Engineer: The target is a DUF6471 domain-containing protein from Alphaproteobacteria: MVERTDWEEKAKGIIRGEMARRGVTYAQLVERLREIGVEENERNLRNKVSRGKFTAGFLLQILSALKIATLSVD

The starting minibinder is: SETEAEKILKERFEILRDFIRKNGGKNAKLDEKLLEEAYKEAYEELRKEGIKEVSEESAIAFLFILMYGKLRENS

Backbone model:
Amino acid sequence: MVERTDWEEKAKGIIRGEMARRGVTYAQLVERLREIGVEENERNLRNKVSRGKFTAGFLLQILSALKIATLSVD
Amino acid sequence: SETEAEKILKERFEILRDFIRKNGGKNAKLDEKLLEEAYKEAYEELRKEGIKEVSEESAIAFLFILMYGKLRENS
């Protein structure tokens, strides 16, 4: 049985679409992640989003930084 | 009778749920109820489509897609 590969592409599309709708660049997303205590650089962030391969924690941190989900960061 | 895909989906659901519990609050728009609904849908879709294996990343992506759709429906 093969993995459904289009889910990762769809997740990528959702995140990029929300960035576009909100006018958030990758540089701005990096800064928002820093504000919630997440260290990331723009190149790595672009790569992670372009691959659509997220860990659970990182995905939720991106959603928080985009204001789709609000999470507290310690 | 539980497939490997279903086991991985459950594991990823539990990790996401624990993350929401630790980090959610009165300002959280994403909550456990939406995640639970997404999980139930994802589980049924895996069975309906006969999907026996998924990667951890694909399971997370699938749960995210479904949660996101529910957020849009409820907004």

Analyst: Every structure and binding outcome here is a prediction from a modelled interface, not a measurement.

Engineer: What does changing the binder's Y to F at position 68 do to the interaction?

Analyst: It is predicted to loosen it greatly, so the starting design stays. In helix 3, binder Y68 rests against target I14 and E18 and hydrogen bonds to E18. Phenylalanine lacks the hydroxyl, and the variant has no reliable bound arrangement, which suggests that this bond matters.

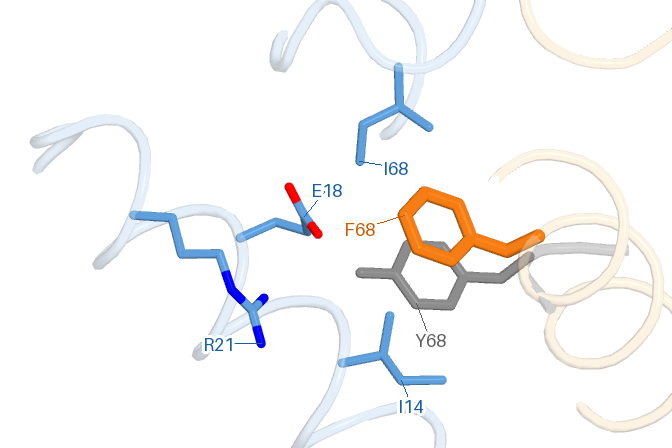
Y to F at position 68, overlaid on the earlier pose, with the old side chain gray, the new one orange and target I14, E18, R21 and I68 blue. In every panel, a dashed line is a polar contact in that particular model; a bond that most other predictions lack is treated as absent in the text.

Engineer: Do L to M at position 16 and M to F at 67 improve or spoil binding?

Analyst: They improve predicted binding, and both carry forward. In helix 1, binder M16 keeps leucine's contacts with target A56 and L60. In helix 3, F67 reaches target L60 and L63, where methionine had no steady contact. That added hydrophobic packing is a plausible reason, though neither mutation is tested alone.

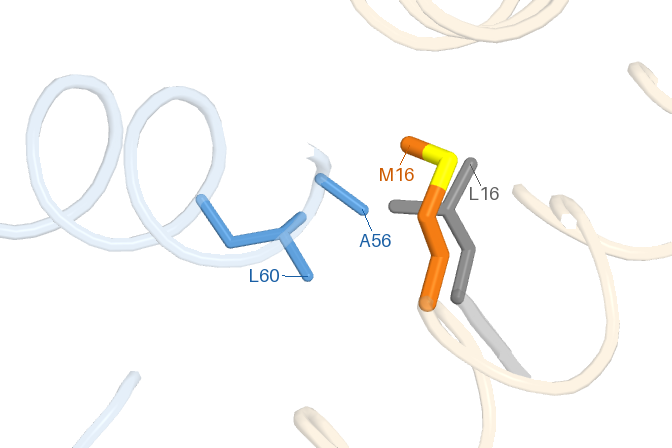
L to M at position 16, with target A56 and L60.

Engineer: Should F to W at position 62 with L to R at 71 bind worse than the best design so far?

Analyst: Yes, far worse in the prediction. Binder F62 lay against target W7, and binder L71 against target I68, but the variant finds no convincing placement. The larger ring, the charge at a hydrophobic contact, or both could be responsible.

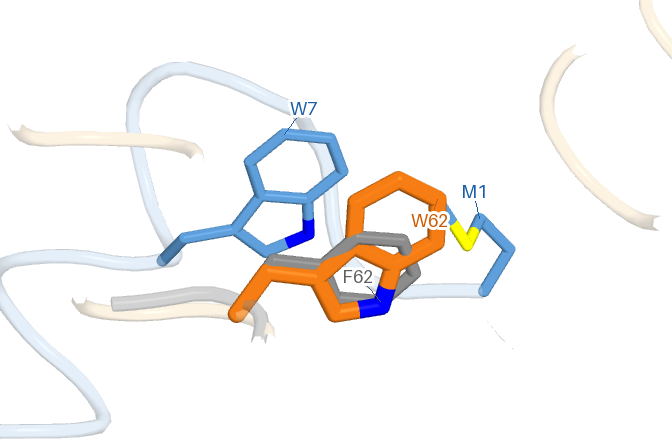
F to W at position 62, overlaid on the earlier pose, with target M1 and W7.

Engineer: What does R to Q at position 12 do to binding?

Analyst: It greatly strengthens predicted binding and is kept. Arginine at this helix 1 position had no steady contact, and glutamine only grazes target A56. Elsewhere, binder E53 now meets target V2, and binder S55 forms a backbone hydrogen bond with it, so the benefit may be indirect.

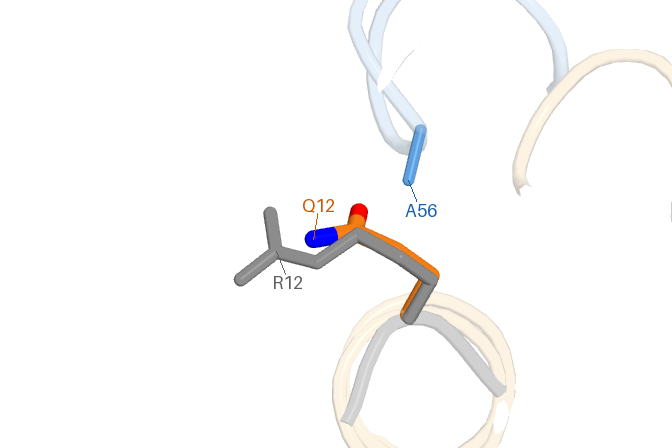
R to Q at position 12, with target A56.

Engineer: True or false: D to Y at position 31 with S to A at 58 makes a weaker binder.

Analyst: True, it is predicted to be weaker. The binder's loop residue Y31 gains packing with target A69 and L71 and a bond to the T70 backbone. However, binder A58 in helix 3 loses serine's side-chain hydrogen bonds to target E8 and the R4 backbone, and the contacts with target V2 go. Those losses may outweigh the gain.

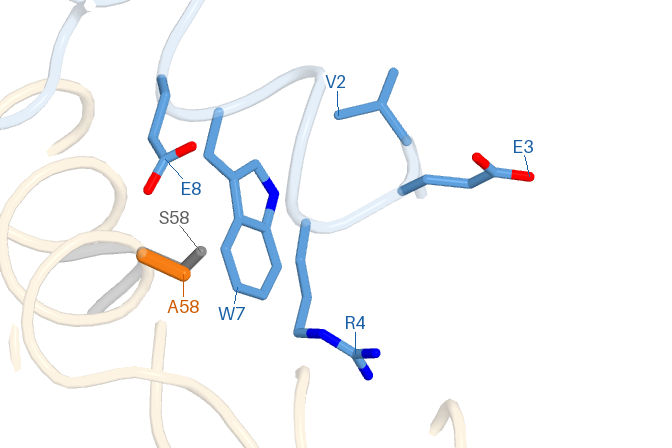
S to A at position 58, with target V2, E3, R4, W7 and E8.

Engineer: Does binding rise after F to V at position 19, I to L at 60, F to L at 62 and I to L at 65?

Analyst: No, predicted binding falls sharply. Binder F19 in helix 1 covered target G57, L60 and Q61, whereas valine reaches only L60. The binder's leucines at 60 and 65 touch more residues, and its L62 retains target W7. Broader contact there evidently does not rescue the set, but no single mutation can be blamed.

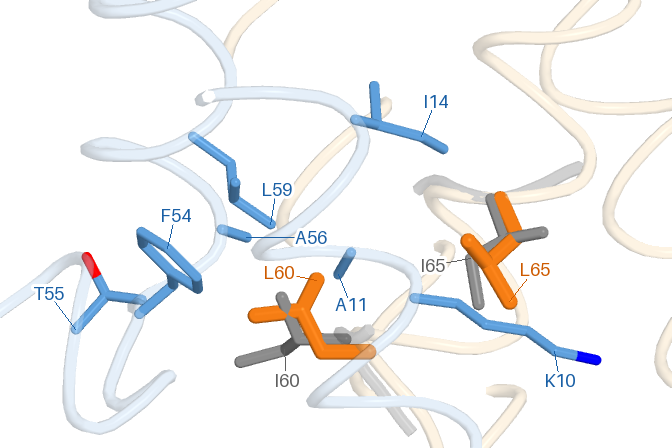
I to L at positions 60 and 65, with target K10, A11, I14, F54, T55, A56 and L59.

Engineer: What do K to L at position 26 and A to S at 28 do to the interaction?

Analyst: Nothing notable; the modelled interaction holds, and neither is kept. These binder loop positions have no steady contact with the target before or after.

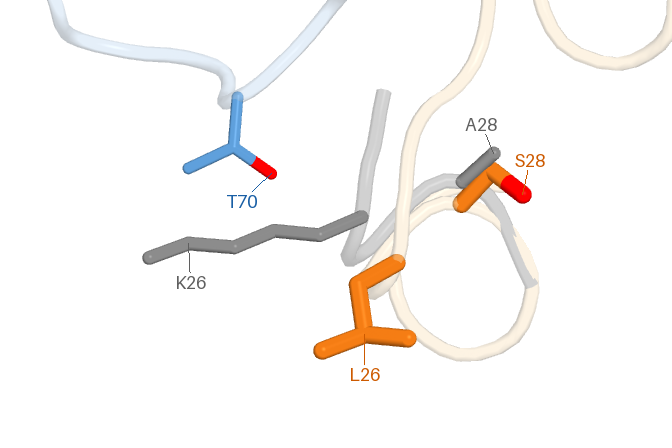
K to L at position 26 and A to S at 28, with target T70.

Engineer: Do S to Y at position 58 and I to V at 60 tend to improve or spoil binding?

Analyst: They are expected to spoil it. Binder Y58 hydrogen bonds to target W7 but gives up serine's bonds to target R4 and E8, while binder V60 adds target F54 and L59. As in the round with alanine at 58, losing those polar links is a possible cause.

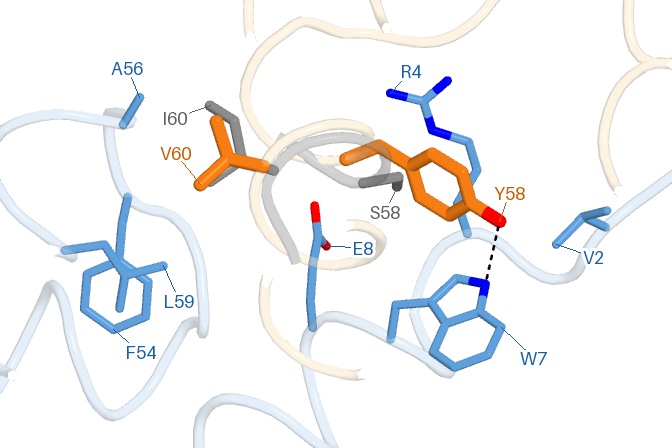
S to Y at position 58 and I to V at 60, with target R4, W7, E8, F54, A56 and L59.

Engineer: Should A to V at position 28, D to Y at 31, A to N at 61 and F to L at 62 bind worse than the best design so far?

Analyst: No, predicted binding is about the same, and the set is not kept. Binder N61 in helix 3 touches target W7 and A11 and bonds to the G52 backbone, while binder Y31 again bonds to target T70. Binder L62 retains target W7, and V28 makes no steady contact. Binder S58 loses its bonds to target E8, so gains and losses may cancel.

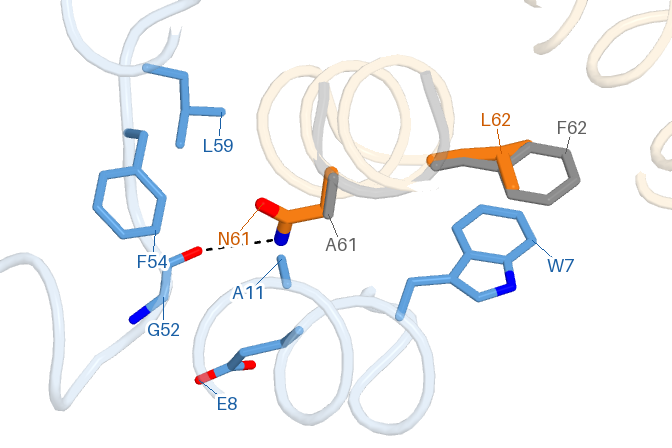
A to N at position 61 and F to L at 62, with target W7, E8, A11 and G52.

Engineer: What do I to D at position 15 and F to A at 64 do to binding?

Analyst: They greatly weaken predicted binding. Binder F64 in helix 3 spans target A11, I14, I15, L59 and L63, and alanine reaches only L59. In helix 1, binder D15 merely brushes target A56, where isoleucine packed. Both mutations remove hydrophobic contact, and either could contribute.

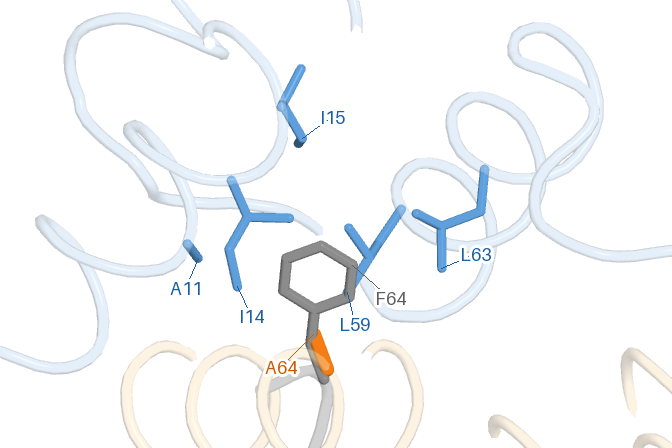
F to A at position 64, with target A11, I14, I15, L59 and L63.

Engineer: True or false: F to S at position 64 with L to F at 71 weakens binding.

Analyst: True, it is predicted to become far weaker, with no dependable bound structure. Small, polar serine seems poorly suited to the hydrophobic patch that binder F64 covered. Binder L71 only skimmed target L63, I68 and A69, and the effect of replacing it cannot be separated.

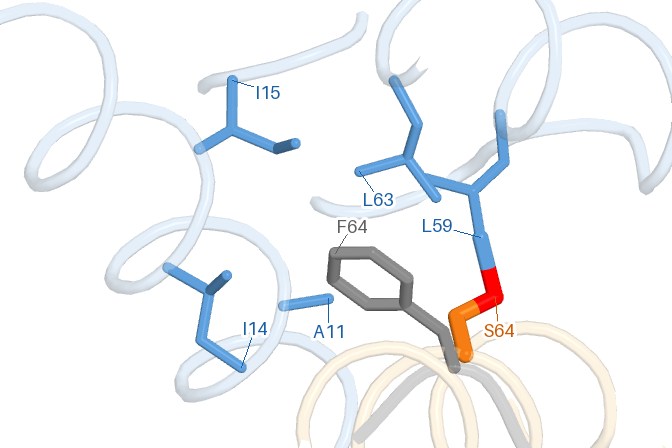
F to S at position 64, with target A11, I14, I15, L59 and L63.

Engineer: Does binding rise after F to I at position 64 alone?

Analyst: No, computed binding falls steeply. Of the patch under the ring, isoleucine retains only target L59. Being hydrophobic is apparently not enough here: the position seems to need a ring's reach and breadth.

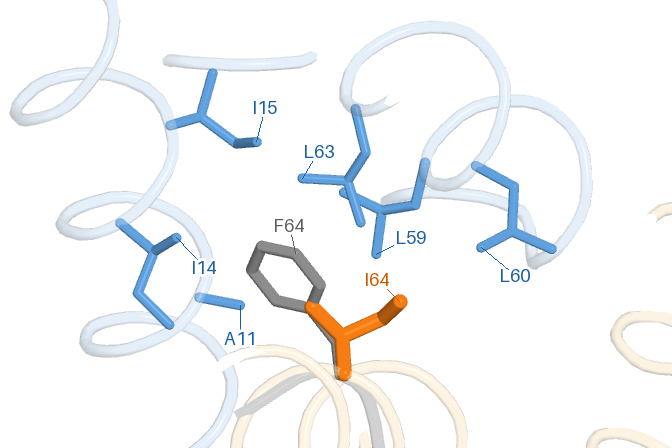
F to I at position 64, with target A11, I14, I15, L59, L60 and L63.

Engineer: What does I to W at position 60 do to the interaction?

Analyst: It loosens the modelled interaction greatly. Binder I60 sat against target T55 and A56; tryptophan contacts target F54, A56 and L59 and bonds to the F54 backbone. Yet binder F19, E53 and V54 lose contacts with target G57, V2 and W7, respectively. The bulky ring may push the binder out of position.

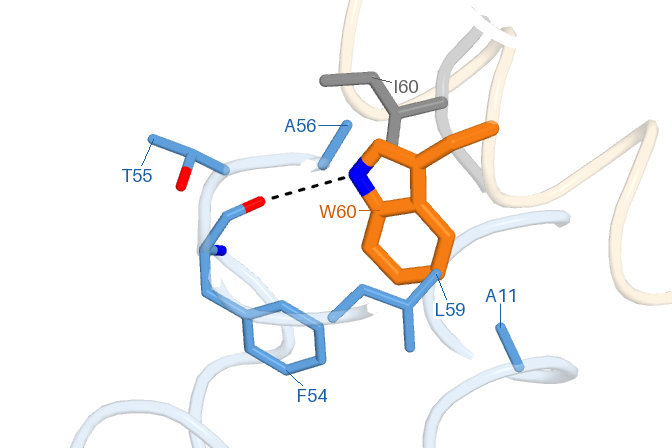
I to W at position 60, with target A11, F54, T55, A56 and L59.

Engineer: Do N to S at position 23, L to Y at 46, I to M at 60 and F to L at 62 improve or spoil binding?

Analyst: They spoil predicted binding. Binder S23 loses asparagine's backbone bond with target S72. Binder Y46 in helix 2 settles against target W7 and binder L62 stays there, but binder V54 loses that contact. Binder M60 trades target T55 for F54 and L59. The contacts single out no cause.

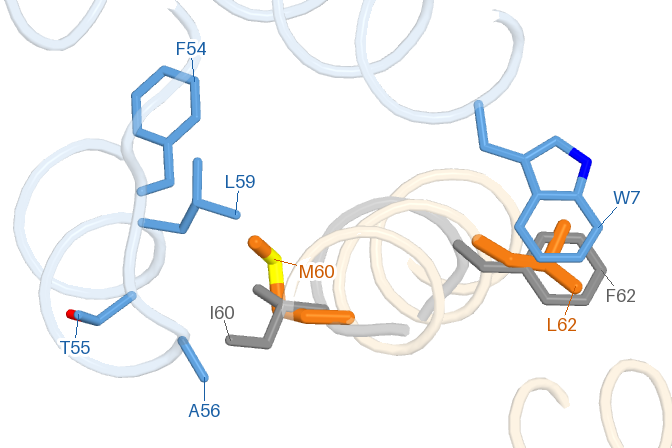
I to M at position 60 and F to L at 62, with target W7, F54, T55, A56 and L59.

Engineer: Should N to Q at position 27, I to A at 60, L to I at 71 and R to K at 72 bind worse than the best design so far?

Analyst: No, it is predicted to bind better, and all four carry forward. Binder Q27 shifts a loop contact from target T70 to I36, and binder A60 touches only target A56. Binder I71 sits more firmly against target I68 and A69. Binder K72 forms a salt bridge with target E18, which arginine hardly reached, although the target's positive R21 is close. Any of these could share the credit.

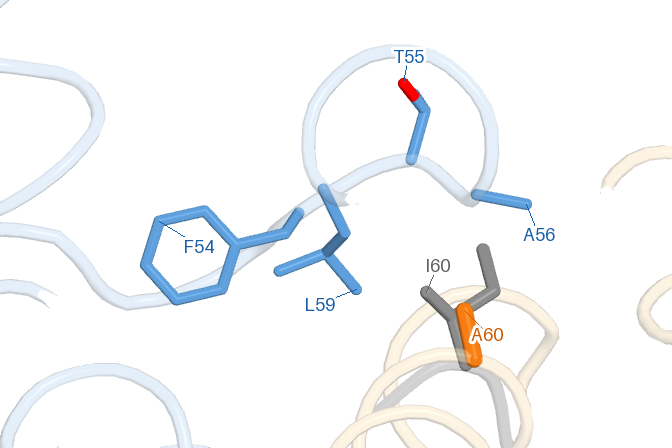
I to A at position 60, with target F54, T55, A56 and L59.

Engineer: What do F to D at position 19, E to P at 53, A to G at 60 and I to K at 71 do to binding?

Analyst: They weaken predicted binding severely, leaving no trustworthy pose. Charges replace binder F19, which met target L60 and Q61, and binder I71, which met target I68 and A69. Proline could also distort the loop beside target V2, and glycine could destabilize helix 3.

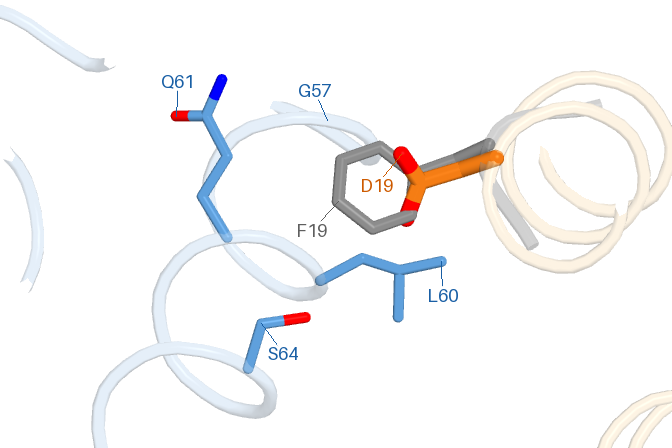
F to D at position 19, overlaid on the earlier pose, with target G57, L60, Q61 and S64.

Engineer: True or false: A to R at position 61 makes a weaker binder.

Analyst: True, far weaker in the prediction. Arginine keeps alanine's contacts with target W7 and E8, and adds target A11 and F54, a salt bridge to E3 and a bond to the G52 backbone. But the binder loses its contacts with target V2 and K53. Since asparagine was tolerated in a combination, arginine's length or charge may be the problem.

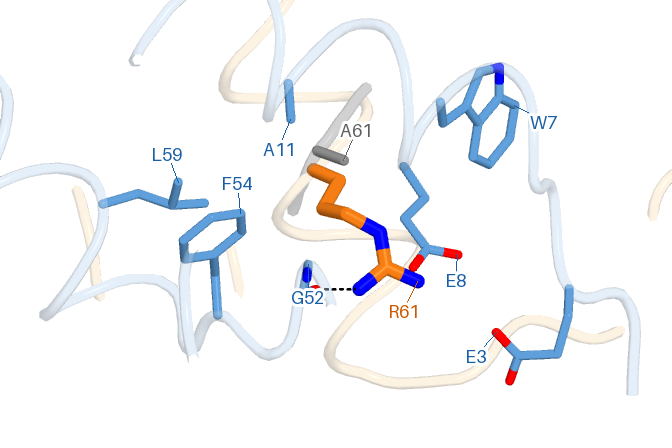
A to R at position 61, with target E3, W7, E8, A11, G52 and F54.

Engineer: Does binding rise after E to F at position 56 and F to L at 64?

Analyst: No, it is expected to fall a long way. Binder position 56 has no steady contact with either side chain. Binder L64 keeps target A11, L59 and L63 but loses I14 and I15. That fits a need for reach at 64, though this round does not isolate it.

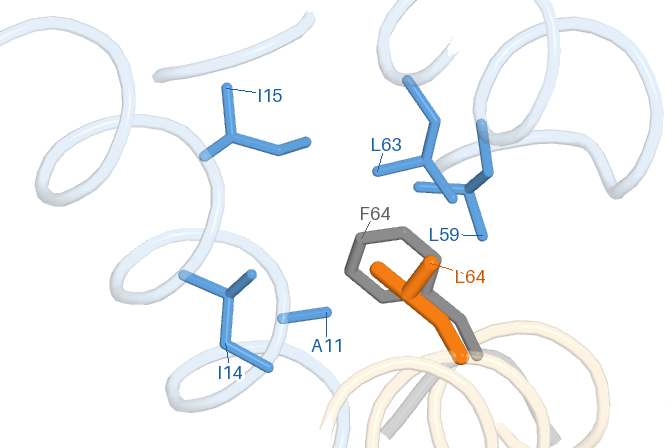
F to L at position 64, with target A11, I14, I15, L59 and L63.

Engineer: What do I to S at position 8, F to Y at 19, I to V at 51 and F to W at 64 do to the interaction?

Analyst: Nothing notable; the predicted interaction holds, and the set is not kept. Binder W64 covers the same patch as phenylalanine and bonds to the backbone of target L59. Binder Y19 retains target L60 and Q61 and adds target L71, while binder S8 and V51 lose target M1 and W7, respectively. Other aromatics thus seem acceptable at 19 and 64.

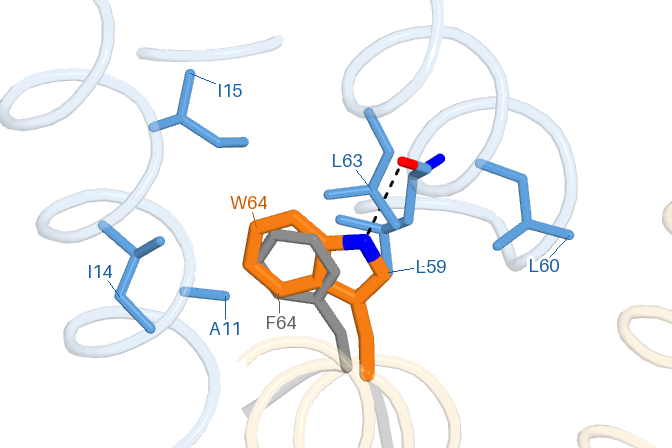
F to W at position 64, with target A11, I14, I15, L59, L60 and L63.

Engineer: Which design is best overall?

Analyst: The one carrying Q12, M16, Q27, A60, F67, I71 and K72, which has a confidently modelled interface and is predicted to bind far better than the start: SETEAEKILKEQFEIMRDFIRKNGGKQAKLDEKLLEEAYKEAYEELRKEGIKEVSEESAAAFLFILFYGKIKENS

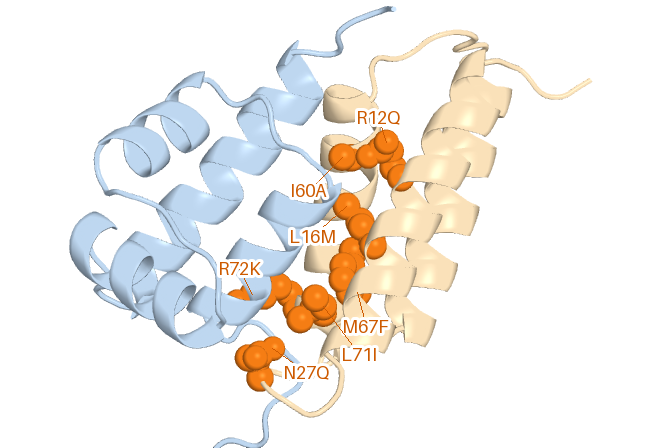
The final complex, with the target pale blue, the binder pale orange and side chains that differ from the start as orange spheres.

Engineer: What does this target want from a binder?

Analyst: The predictions favor an interface carried mainly by binder helix 3, with a large aromatic at 64 spanning target A11, I14, I15, L59 and L63. Around it, binder M16, F19 and F67 cover target L60, binder A61, F62 and I65 meet target W7, and nonpolar binder I71 meets target I68.

They also favor polar anchors: the hydroxyl of binder Y68 for target E18, possibly helped by lysine at 72, and probably serine at 58 for target R4 and E8. Glutamine is strongly preferred to arginine at binder position 12, despite little direct contact, and alanine suffices at 60.

They disfavor smaller, nonaromatic residues at binder position 64, tryptophan at 60, arginine at 61 and, judging only from combined mutations, charges at 19 or 71. A larger side chain's new contacts should be weighed against those lost across the rest of the interface.